# A minibinder on the helices and strand edge of a bacterial esterase

The surface covered by this binder, on a bacterial esterase, combined a helical face of aromatic and charged side chains with the exposed edge of a beta strand. The 63-residue minibinder met it with two helices and a short strand.

Target sequence: MGKRLAEPVSSERARELRVVGKYRVLFGDCDPMRVMYYGNYFRLFEVGRAELFRQHGHAFVHYIAQGLYLAVIEAQCRYLRPALYDDELEILAGFSEMSGARLRIDYLVRKSGGERVATGFTWHAVVNEQGRPVRLPQELRALLRHLLPASVAEGEDASD

Starting binder: MTIEERIKDYRETLIDIYIDTLGMSKEDAEFVVQKLSDFYVQVFHKVEENKGKDTVTVKFDDN

This is the structural model for those sequences.
């Protein structure tokens, strides 16, 4: 059996990510102590993911029009420091791996002064309208091959 | 807030983002958010189960 858990985002990897969005923490995001609710960081990852795709010219509406969706198969958030009401946050994101019907995105959330708040990742399957996994669209694979090292972009098979 | 209330709030927030920020039709936004519902149910349960811990992992295992 190989690994059952994906590797967390390393400090070195976090340094490589780029800002894709900004977010100001609202009262509705927080518990009574004005600390951002841990579950809401996954929403920030989703915002970053959507912006990552948009900024590469691959906005989600393009794939939805083809009947394709990104299902989440695994996600992790590591909480480094709290975010508080009215903090100004930066959302950083980047593609990190792909193989066949799956892709991984890494995230960093930090305060505008640079202090890291959270890191994380999501693994996605591309699924059709019936919920069945399909191969990554050719144009997305081409983008990821351009952005990722060959060993990571193709997984174990670089013949594609 | 209860987990049910958090899920309702999360769905409404995402729908608004998809319509207003990403330019989706209401029908498409609702459909996509429906597909994400199981993930966020698991997120909120895992966050409560792991209160005080520095990491939360959600994994769907079909094997």

All structures and outcomes here were computed, and none was checked by experiment. Each mutant carried one replacement in the incumbent, the best binder up to that point.

## 1. Arg6 to Ala

Upon replacement of Arg6 with Ala, the complex was predicted to form far less readily. Arg6, in the binder's first helix, had rested against target Tyr37, whereas the mutant could not be placed reliably. Alanine was presumably too short to cover that ring. Arg6 stayed.

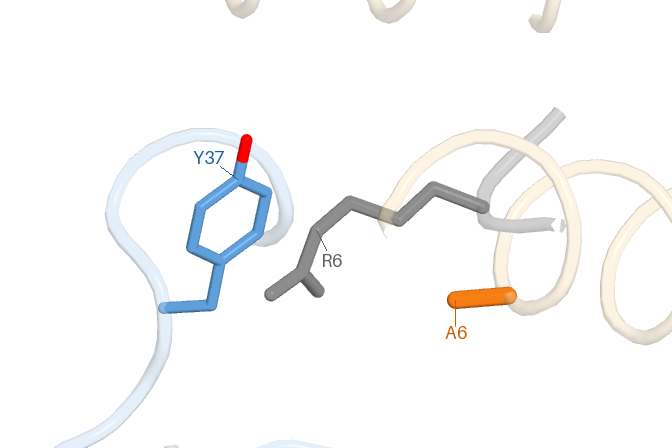
Arg6 to Ala near target Tyr37, overlaid on the earlier pose, with the old side chain gray, the new one orange and the target residue blue. These views use one predicted model apiece and draw its polar contacts as dashes; only those that persist from model to model count as bonds in the text.

## 2. Tyr40 to Lys

Tyr40 to Lys gave what was probably a much worse binder, by prediction. From the second helix, Tyr40 had packed against target Phe42 and hydrogen-bonded to target Glu46. No dependable pose emerged with lysine, suggesting that a possible salt bridge could not substitute for the aromatic ring. The incumbent stood.

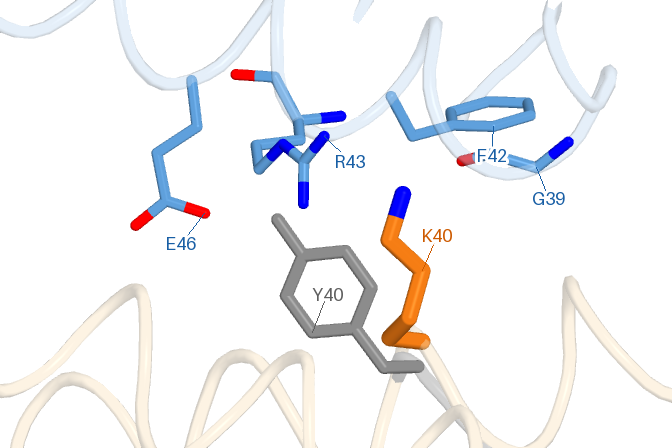
Tyr40 to Lys, overlaid on the earlier pose, with target Gly39, Phe42, Arg43 and Glu46.

## 3. Glu48 to Asp

Relative to the incumbent, Glu48 to Asp made the modelled interaction far weaker. Glu48, in the second helix, had hydrogen-bonded to target Tyr37; the mutant's placement was uncertain. Aspartate kept the charge but was one methylene shorter, so reach may have mattered. Glutamate was retained.

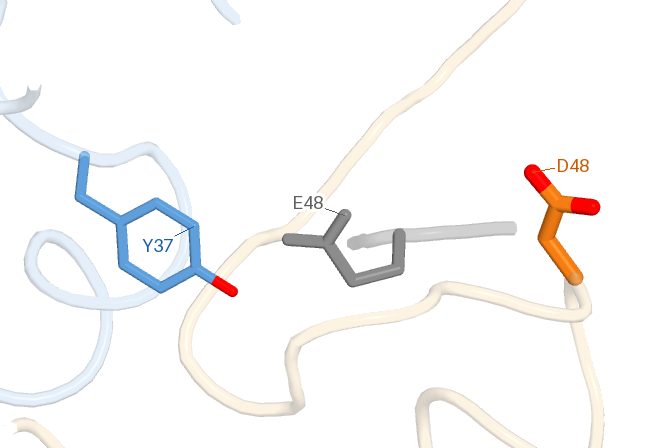
Glu48 to Asp, overlaid on the earlier pose, beside target Tyr37.

## 4. Phe31 to Val

Upon changing Phe31 to Val, the complex was expected to form about as readily. Both side chains leaned on target Tyr69 from the second helix, so a large ring appeared unnecessary there. Valine was not carried forward.

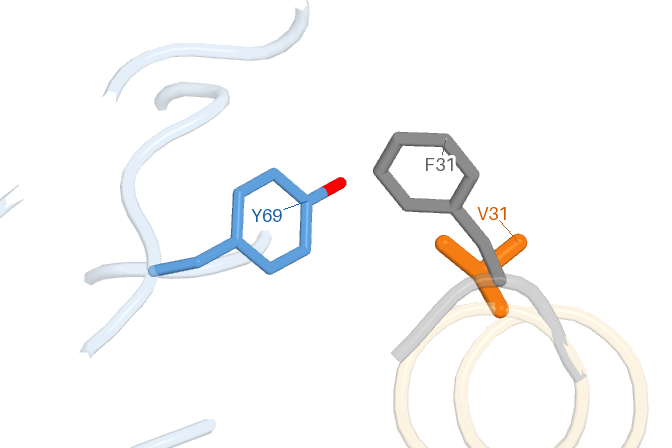
Phe31 to Val beside target Tyr69.

## 5. Val32 to Ser

Val32 to Ser was predicted to give a probably worse binder. Val32, in the second helix, had nestled against target Ile64 and Tyr69, while serine only grazed Ile64. A small polar group seemed poorly matched to this hydrophobic patch, and valine stayed.

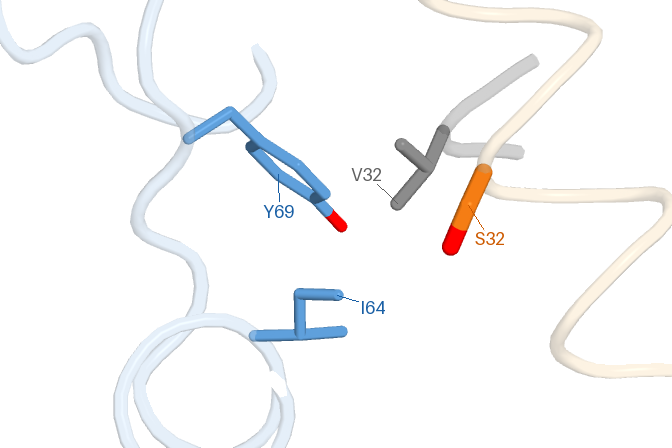
Val32 to Ser with target Ile64 and Tyr69.

## 6. Phe31 to Lys

Compared with the incumbent, Phe31 to Lys strengthened the predicted interaction. Lysine only brushed target Tyr69, where phenylalanine had packed, but binder Lys35 gained a hydrogen bond to the backbone of target Glu129. Since valine had been neutral, removing the ring was unlikely to be the whole explanation; a flexible, charged residue may have suited the rim of the interface. This mutant became the incumbent.

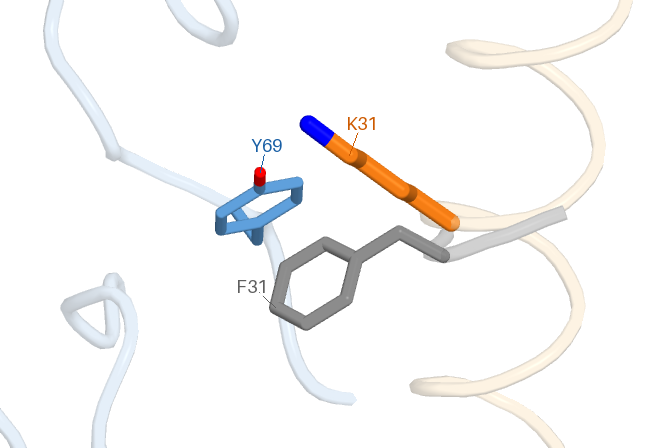
Phe31 to Lys beside target Tyr69.

## 7. Leu22 to Arg

Upon replacement of Leu22 with Arg, the modelled complex formed far less readily. Leucine, in the first helix, had covered target Ala50, whereas arginine scarcely reached target Val61. Along that helix, binder Tyr10 and Thr13 lost contacts with target Arg43, and binder Ile17 left target Val47, although binder Tyr40 gained contacts. The long, charged side chain probably unseated the helix. Leucine was kept.

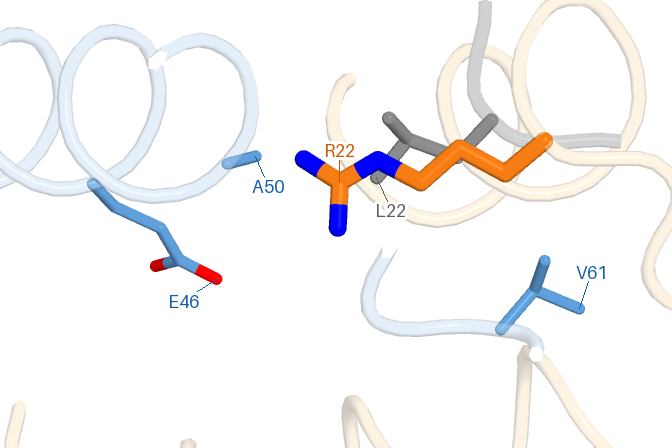
Leu22 to Arg, with the old binder overlaid on the new pose, near target Glu46, Ala50 and Val61.

## 8. Lys59 to Thr

Lys59 to Thr was computed to be, in all likelihood, a much worse binder. On the binder's strand, lysine had lain along target Glu74; threonine made only glancing contact with it and target Ile73. Some helical contacts also disappeared, including binder Ile17 against target Val47. Threonine generally favors strands, but length and positive charge apparently counted for more beside this acidic residue. Lys59 remained.

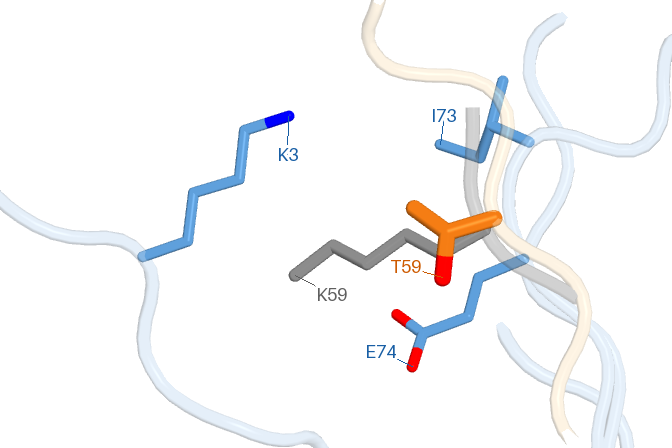
Lys59 to Thr with target Lys3, Ile73 and Glu74.

## 9. Phe60 to Met

Relative to the incumbent, changing binder Phe60 to Met made the computed interaction stronger. In the loop after the strand, both residues packed against target Ile73 and shared a backbone hydrogen bond with it, so local contacts did not explain the gain. Elsewhere, binder Tyr40 gained contacts with target Phe42 and Arg43, while binder Tyr10 lost its hold on target Arg43. Methionine was carried forward.

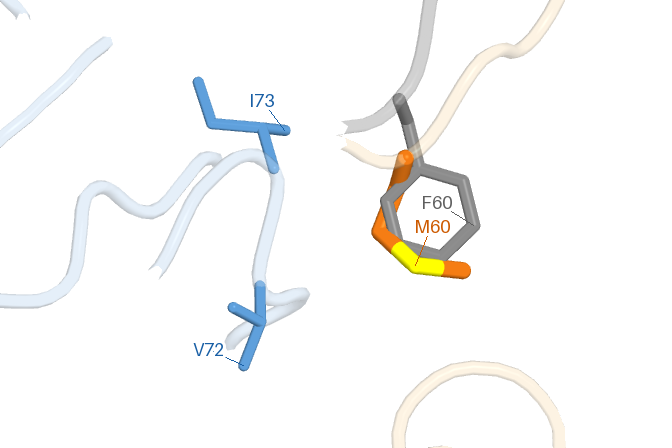
Binder Phe60 to Met with target Val72 and Ile73.

## 10. Phe39 to Ser

Upon changing Phe39 to Ser, the complex was predicted to form much less readily. From the second helix, the ring had spanned target Phe42, Val72 and Ala75, where helix met strand. Serine merely skimmed Val72, and binder Tyr40 lost its contacts with target Phe42. The replacement probably left a hydrophobic hollow unfilled, and it was dropped.

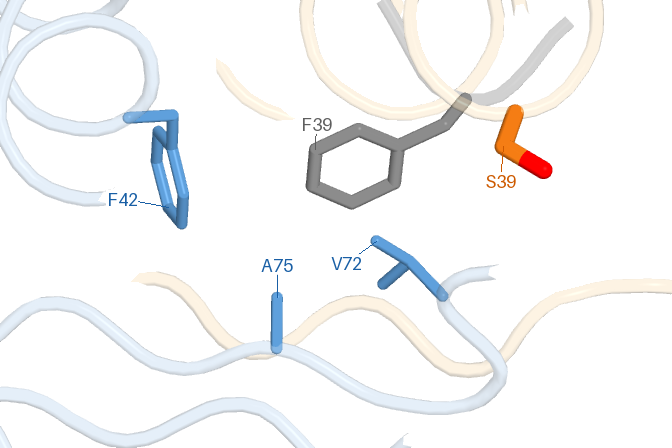
Phe39 to Ser with target Phe42, Val72 and Ala75.

## 11. Tyr40 to Arg

Tyr40 to Arg yielded a probably far poorer binder in the prediction. In this incumbent, tyrosine had packed against target Phe42 and Arg43 and hydrogen-bonded to their backbone. Arginine, like lysine, gave no trustworthy arrangement. Losing the ring while adding positive charge near target Arg43 could account for both results. Tyr40 stayed.

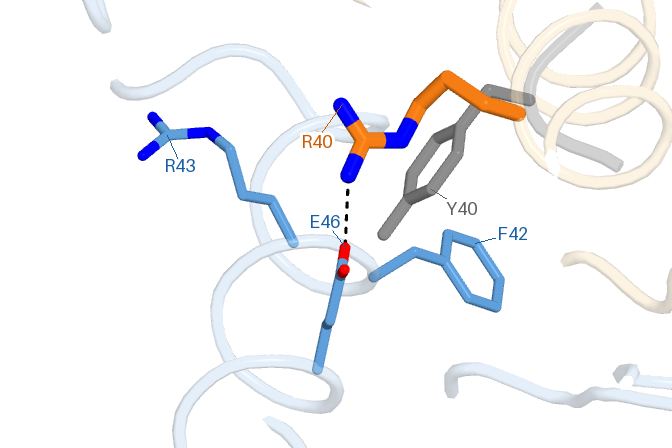
Tyr40 to Arg with target Phe42, Arg43 and Glu46.

## 12. Val56 to Gln

Against the incumbent, Val56 to Gln greatly weakened the predicted interaction. This strand residue had paired its backbone with target Cys77 and set its side chain against target Phe42 and Tyr79. The mutant had no well-defined position on the target. A longer, polar side chain plausibly fitted badly among those rings, and valine was retained.

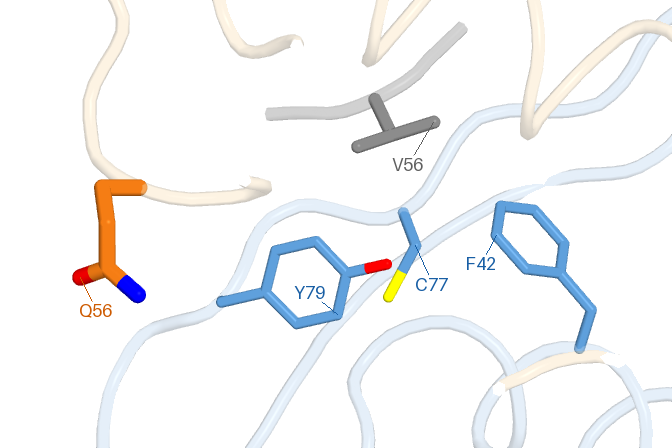
Val56 to Gln, overlaid on the earlier pose, with target Phe42, Cys77 and Tyr79.

## 13. Phe39 to Arg

Upon replacement of Phe39 with Arg, the complex was expected to form far less readily. Phenylalanine had contacted target Phe42, Val72 and Ala75, but the mutant could not be positioned with confidence. Together with serine, this suggested that the site required both bulk and nonpolar character. The incumbent was unchanged.

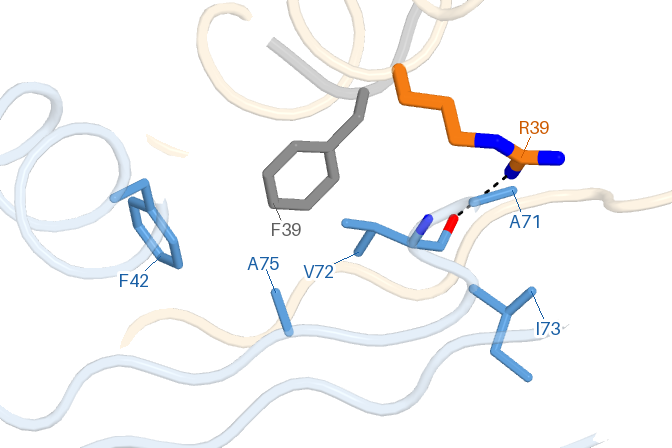
Phe39 to Arg with target Phe42, Ala71, Val72, Ile73 and Ala75.

## 14. Leu36 to Asn

Leu36 to Asn was modelled as probably a better binder. Leucine, in the second helix, had rested on target Glu46. Asparagine instead lay against target Ala71 and hydrogen-bonded to the backbone of target Leu70 and Val72. Its amide, both donor and acceptor, likely satisfied exposed groups on the strand edge. Binder Tyr10 also gained contacts around target Phe42 as binder Tyr40 lost some. This mutant became the incumbent.

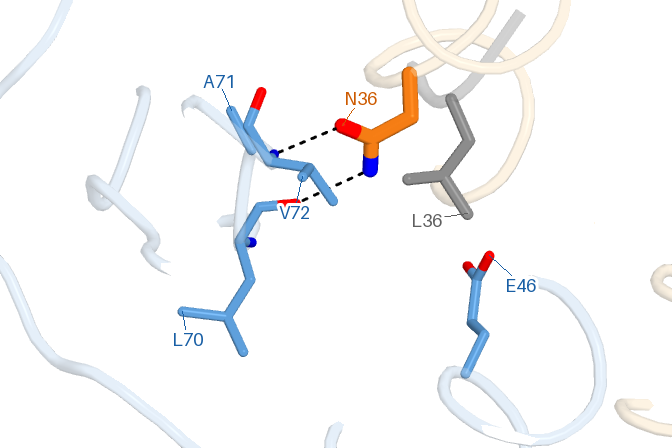
Leu36 to Asn with target Glu46, Leu70, Ala71 and Val72.

## 15. Met60 to Leu

Relative to the incumbent, Met60 to Leu made the computed interaction much weaker. Leucine preserved the backbone hydrogen bond to target Ile73 but lost the packing against it that both methionine and phenylalanine had provided. All three were hydrophobic, so shape and reach seemed to matter. Methionine stayed.

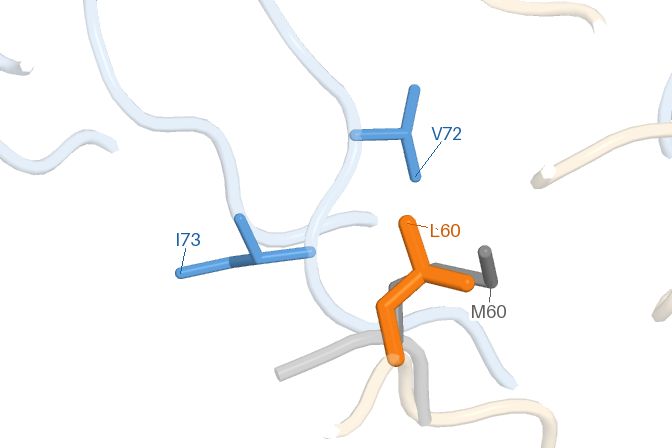
Met60 to Leu with target Val72 and Ile73.

## 16. Asn63 to Tyr

Upon changing Asn63 to Tyr, the complex was predicted to form about as readily. The binder's terminal asparagine had made no consistent contact. Tyrosine lay against target Ala71, Ile73, Val127 and Pro133, and its backbone hydrogen-bonded to target Arg102. The added contacts did not explain the neutral result, though ordering a loose tail may have carried a cost. Asn63 was kept.

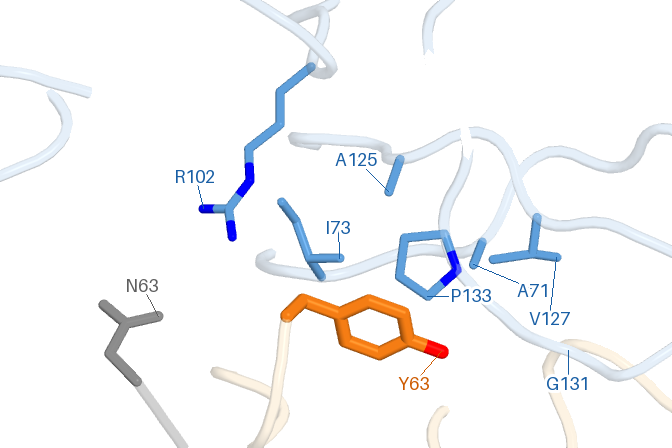
Asn63 to Tyr, with the old binder overlaid on the new pose, near target Ala71, Ile73, Arg102, Val127 and Pro133.

## The best design and what this target wanted

The best design combined Phe31 to Lys, Leu36 to Asn and Phe60 to Met. It was predicted to bind far better than the start, with a confidently modelled interface.

Final binder: MTIEERIKDYRETLIDIYIDTLGMSKEDAEKVVQKNSDFYVQVFHKVEENKGKDTVTVKMDDN

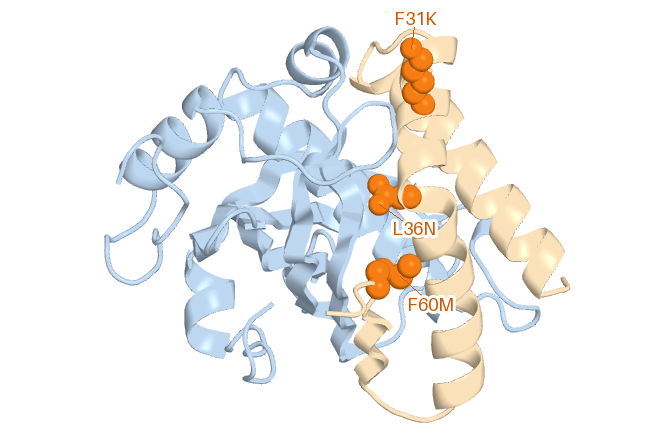
The final complex, with the target pale blue, the binder pale orange, and binder Lys31, Asn36 and Met60 as orange spheres.

The predictions favored a binder strand paired with the target's edge from Ile73 to Tyr79, supported by compact, nonpolar Val56, long, positive Lys59 and flexible, hydrophobic Met60. The amide of binder Asn36 extended the hydrogen bonding along that edge.

On the binder's helices, they favored aromatic rings at positions 39 and 40, nonpolar residues at 22 and 32, lysine at 31, and enough length at Arg6 and Glu48 to reach target Tyr37.

They disfavored shortening those long side chains, leucine at binder position 60, positive charge at 22, 39 or 40, and polar groups at 32, 39 or 56. Added polarity helped in the models only at the rim or where the target's backbone offered hydrogen-bonding partners.